Redesigning a minibinder against a Streptomyces ipomoeae protein

The target is the alpha amylase C-terminal domain-containing protein of Streptomyces ipomoeae.

Target sequence: WQDGWKCQHAWPEIMRMVAFRNATRGESVANWWDNGGDAIAFGRGSKGYVAINHESSSLSRTYQTSLPAGTYCNVQNNTTVTVNGSGQFTATLGSNTALAIYAGKSSC

Starting minibinder: GPEEKRRRFIERLMNDIKKAPREERIAQILRLLLALPDKDLANGSEIILVLEEDDDEEEELVISFSLDEDGNLVVSIAYRYRSR

Every structure and binding effect described here is inferred by computation, and none has been observed experimentally.

1. What does R12K/L33A do to the starting design, our first template? The candidate ranks about level with it and is not carried forward. In the binder's first helix, Lys12 keeps arginine's salt bridge to target Asp38 and its hydrogen bond to the Gly37 backbone, as another long, positive side chain might. In the second helix, Ala33 loses the backbone hydrogen bond that leucine made to target Arg21.

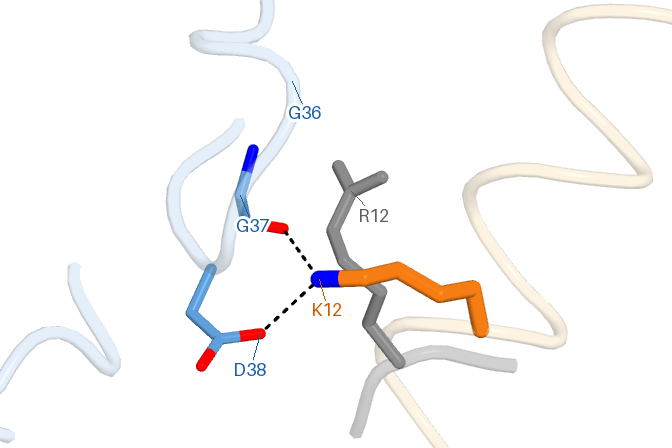
R12K beside target Gly36, Gly37 and Asp38, with the old binder overlaid on the new pose, the old side chain gray, the new one orange and target residues blue. Each close-up shows one of several predicted models, with close polar atoms joined by dashes; the text goes by what most predictions agree on, which may be fewer bonds.

2. How does D38S/R82E fare? The pair is predicted to be tolerated, and the template stays. The binder's loop residue Asp38 forms a salt bridge with target Arg21, which the uncharged serine only grazes. On the third strand, Glu82 gives up arginine's faint contact with target Gln2. The salt bridge appears dispensable in this pose.

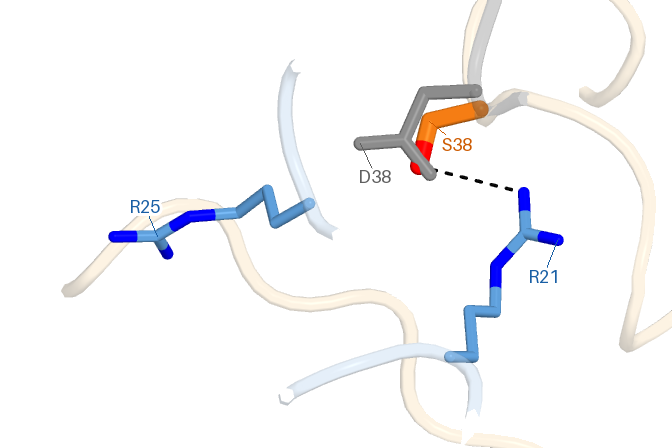
D38S with target Arg21 and Arg25.

3. What follows from E24Q, in the binder's second helix? The ranking hardly moves, so the template is retained. Glutamate rests against target Asn96, and glutamine keeps that contact while adding a hydrogen bond. An exposed amide can bond to water just as readily, which may be why nothing is gained.

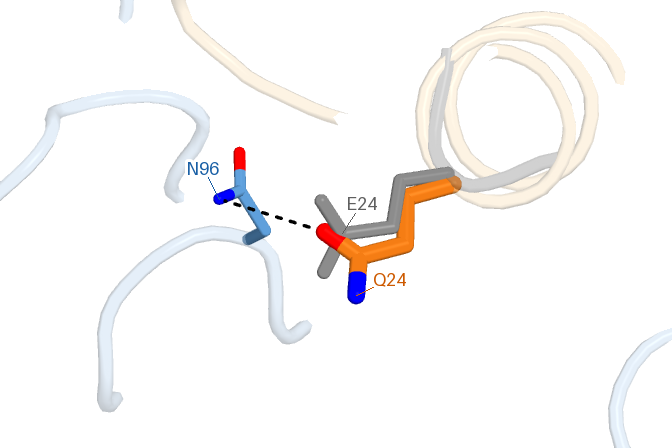
E24Q next to target Asn96.

4. What about A78Q, on the binder's third strand? This candidate scores alongside the template and is set aside. Alanine and glutamine both lie against target Trp5, so the longer, polar side chain seems to find room but no new partner.

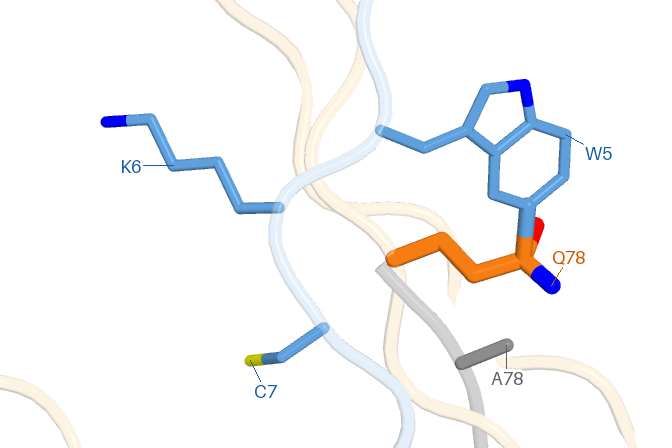
A78Q with target Trp5, Lys6 and Cys7.

5. Where does R6F/L34M rank? It draws even with the template, which remains in place. In the first helix, Phe6 extends arginine's contact with target Trp32 to Val29 and Phe42. In the second, Met34 keeps leucine's contacts with target Met17 and Arg21 and also reaches Val18. Losses elsewhere, including the salt bridge from binder Lys5 to target Asp34, may offset the extra hydrophobic packing.

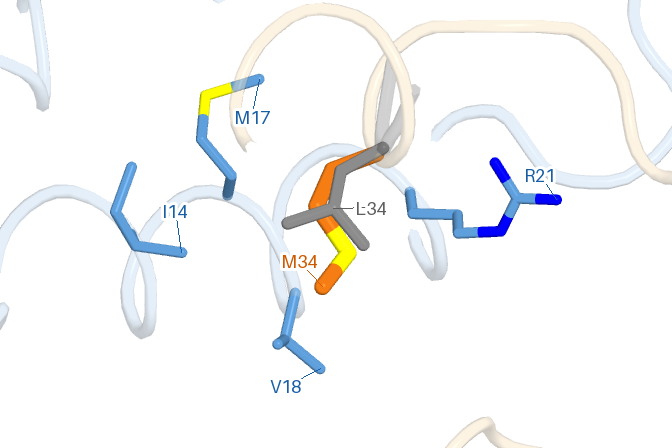
L34M among target Ile14, Met17, Val18 and Arg21.

6. What happens with A27Q, in the second helix? The modelled interface improves greatly, and this candidate becomes the template. Alanine only brushes target Ile14, and glutamine has no stable partner, so local contacts do not explain the result. The whole pose shifts: binder Gln28 loses its hydrogen bonds to the backbone of target Asn53 and Thr97, and Leu30 leaves target Trp11. Binder Arg6 now lies against target Phe42, close to the like charges of Arg21 and Arg44. Perhaps the larger side chain favors a different seating of the helix.

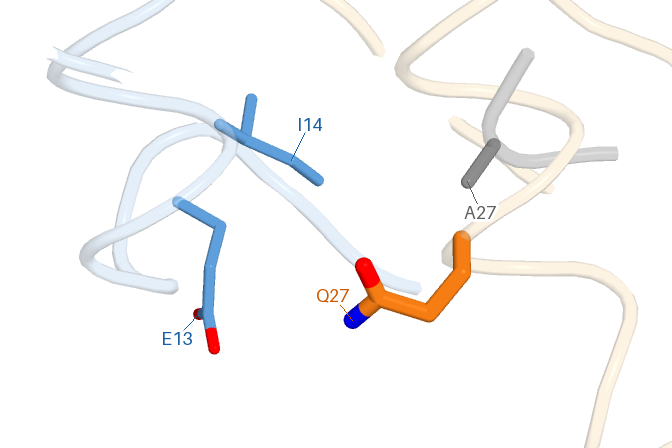
A27Q near target Glu13 and Ile14.

7. How does F9I/L36M compare with this template? It brings a large predicted loss and is dropped. Binder Phe9, in the first helix, sits against target Asp38, Ile40, Ile52 and His54, whereas isoleucine touches Trp32 and Asp34 instead. In the loop, Met36 preserves the backbone hydrogen bond to target Arg21 and adds packing on Phe42. A short, branched side chain probably cannot fill the ring's site, although neither replacement is tested alone.

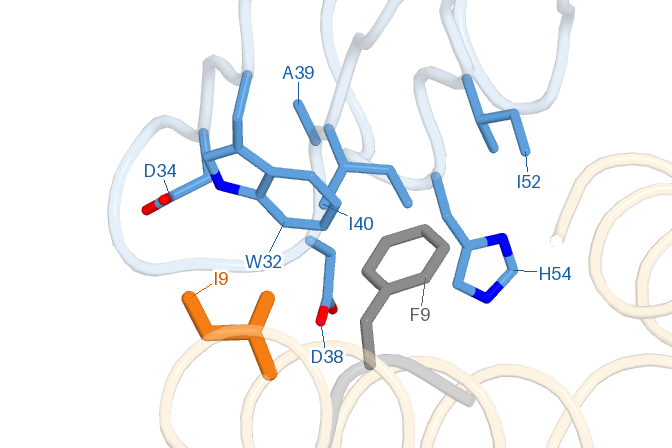
F9I with target Trp32, Asp34, Asp38, Ala39, Ile40, Ile52 and His54.

8. What is the effect of R6Y/A78L? The candidate ranks lower, leaving the template as it is. Tyr6 escapes the nearby positive charges and keeps target Trp32, but loses Phe42. Leu78 packs against target Trp5 and Cys7, where alanine only skimmed Trp5 and Lys6. Elsewhere, binder Asp38 loses a salt bridge to target Arg44, and binder Arg31 parts from target Thr97. These losses may outweigh the new contacts.

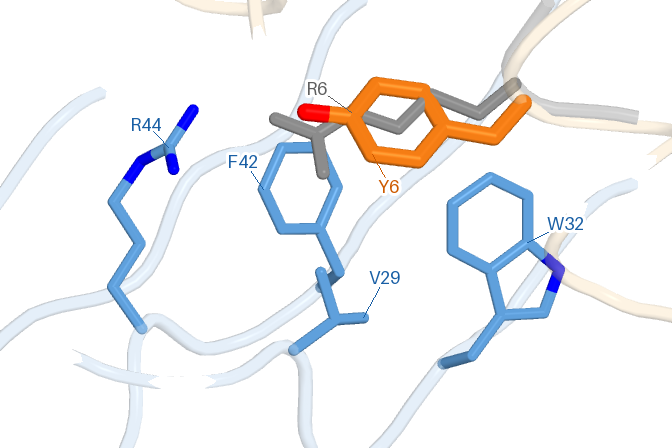
R6Y with target Val29, Trp32, Phe42 and Arg44.

9. And R6V on its own? It scores below the template and is discarded. Like tyrosine, valine holds target Trp32 without reaching Phe42, and the same links to target Arg44 and Thr97 disappear. Arginine's reach may therefore matter more than the repulsion it risks. That reading also fits the phenylalanine tolerated here, which did touch Phe42, though in the earlier pose and with a second replacement.

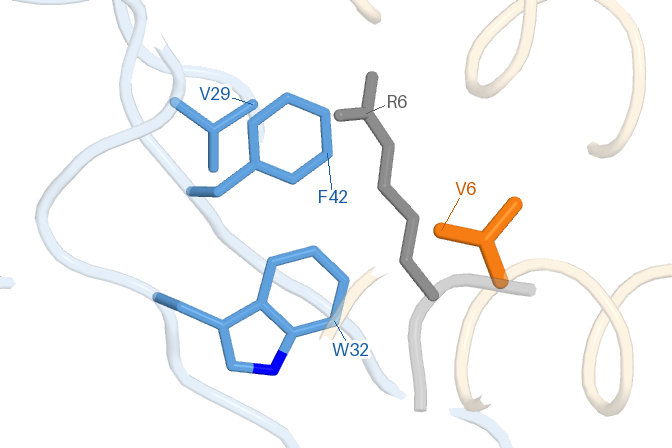
R6V with target Val29, Trp32 and Phe42.

10. What does Y79N do on the binder's third strand? No clear predicted change results, and the template stands. Tyr79 makes a backbone-to-backbone hydrogen bond with target Gly4, while asparagine only hovers near the stretch from Trp1 to Gly4. This bond seems to contribute little by itself.

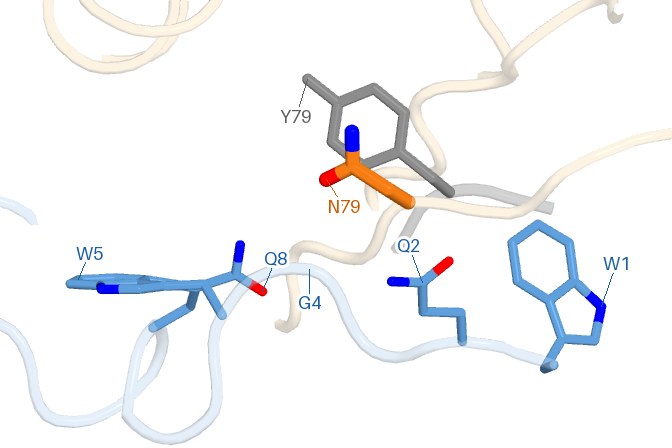
Y79N with target Trp1, Gln2, Gly4, Trp5 and Gln8.

11. How does the same position respond to Y79L? This replacement is also predicted to be tolerated, and it is not kept. Leucine loses the backbone bond and lightly touches target Gly4 and Trp5, while binder Arg80 gains contact with Trp5. With aromatic, polar and aliphatic residues ranking alike, side-chain identity appears unimportant here.

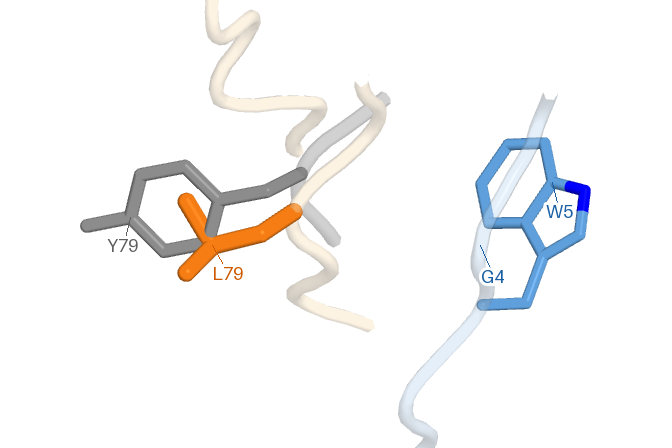
Y79L beside target Gly4 and Trp5.

12. What comes of P2E, at the start of the first helix? The candidate ranks with the template and does not displace it. Glutamate leans on target Trp32 as proline does, suggesting that this peripheral contact needs only some aliphatic surface.

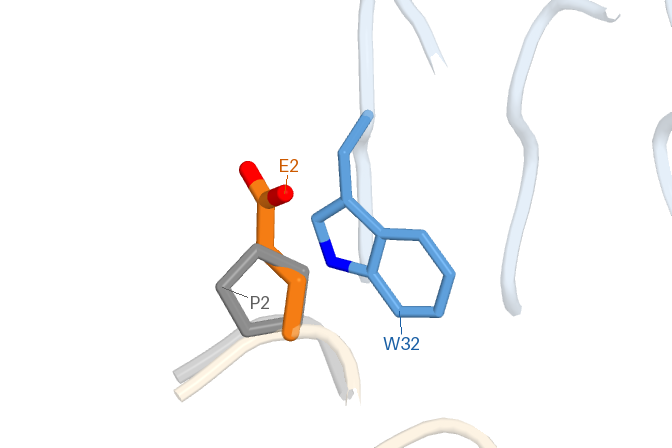
P2E against target Trp32.

13. What do we get from I26P/L30G, both in the second helix? The pair is predicted to be advantageous and becomes the template. Ile26 packed against target Trp11 and Ile14, and proline contacts Trp11 and Glu13. Leu30 lay on target Glu13 and Ile14, which glycine merely skims. Meanwhile binder Ile29 gains target Ile14, Gln27 meets target Glu13, and Phe9 adds target Ala39. Proline and glycine often destabilize helices, but less bulk may let this one settle against the target. Their separate contributions are unknown.

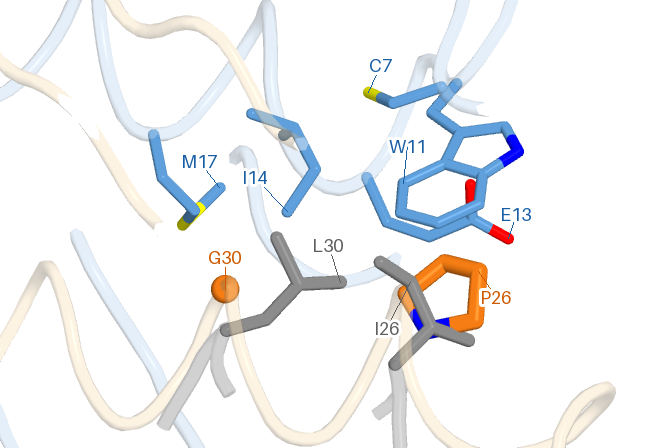
I26P/L30G with target Cys7, Trp11, Glu13, Ile14 and Met17.

14. How does I77V, on the third strand, turn out? The modelled interface is about as good as before, and the template keeps isoleucine. Valine, one carbon smaller, retains target Trp11 but lets go of Ile14. Binder Ile29 also covers Ile14 in the template, which could make the loss easy to absorb.

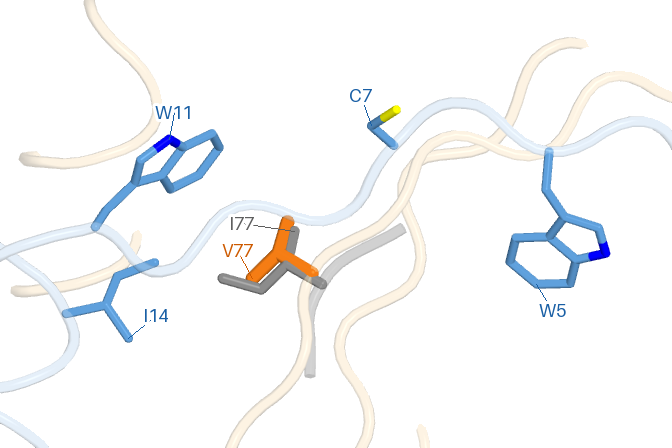
I77V with target Trp5, Cys7, Trp11 and Ile14.

15. What does I29A/D38Y bring? The modelled interface deteriorates, and the candidate is not adopted. Ala29 touches target Trp11 in place of Ile14. Binder Asp38 had salt bridges to target Arg21 and Arg44 and a hydrogen bond to the Gly26 backbone. Tyrosine instead packs against Arg21, Arg25 and Arg44 and hydrogen-bonds to Thr24 and the Arg21 backbone. Lost hydrophobic cover or lost charge pairing could be responsible. Serine was tolerated at position 38 in the earlier pose, so the charge cannot simply be assumed essential.

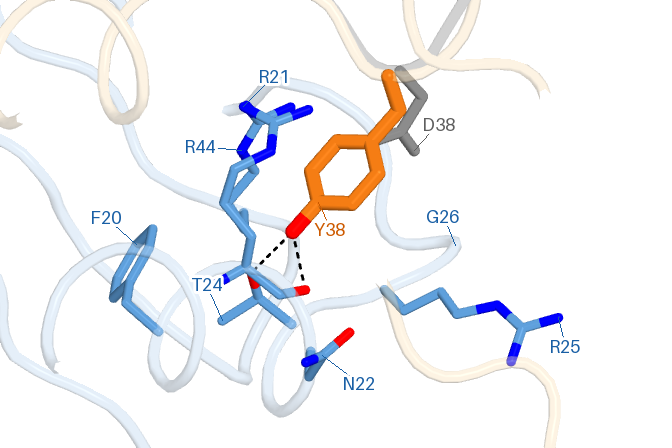
D38Y with target Phe20, Arg21, Asn22, Thr24, Arg25, Gly26 and Arg44.

16. Where does L41I/L73H land? It scores about the same as the template, which is retained. In the binder's loop, Ile41 rests on target Arg21 just as leucine did. On the third strand, His73 keeps the backbone hydrogen bond to target Asn22 and adds packing against Arg21, Asn22 and Arg25. That bond needs no particular side chain, and the extra packing brings no evident predicted gain.

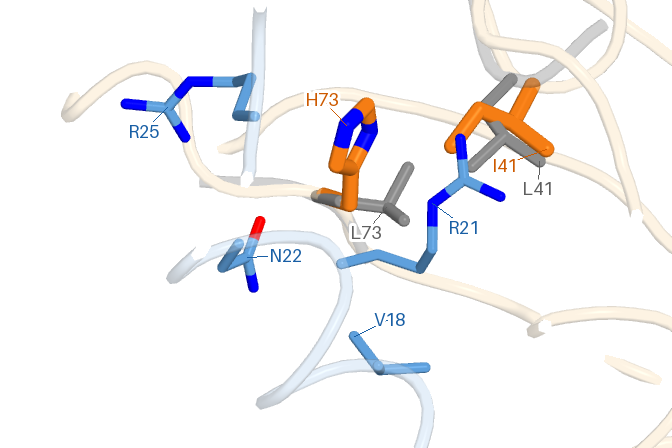
L41I/L73H with target Val18, Arg21, Asn22 and Arg25.

The best design is the template from candidate 13, carrying I26P/A27Q/L30G. It ranks far higher than the starting design, and its interface is predicted with confidence.

Final minibinder: GPEEKRRRFIERLMNDIKKAPREERPQQIGRLLLALPDKDLANGSEIILVLEEDDDEEEELVISFSLDEDGNLVVSIAYRYRSR

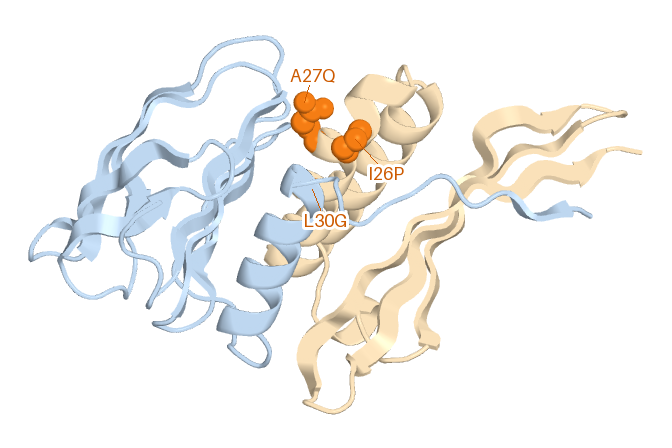
The final complex, with the target pale blue, the binder pale orange and side chains that differ from the start as orange spheres.

What, then, does this target want? On the binder's first helix, the predictions favor an aromatic ring at position 9 against target Ile40, Ile52 and His54, and a side chain at position 6 that reaches both Trp32 and Phe42. Arginine or lysine at position 12 can pair with target Asp38.

On the second helix, they favor glutamine at 27 and the compact combination of Pro26 and Gly30 facing target Trp11, Glu13 and Ile14. Hydrophobic Ile29, Leu33 and Leu34 cover the surface around target Ile14, Met17 and Phe20. In the following loop, binder Asp38 complements target Arg21 and Arg44. The third strand attaches partly through its backbone, and positions 73, 77 and 79 appear permissive.

The predictions argue against valine at position 6 and against the combinations F9I/L36M, R6Y/A78L and I29A/D38Y. They give little reason to add contacts at the edges, since the predicted gains here come from replacements in the second helix that seem to change how it sits on the target.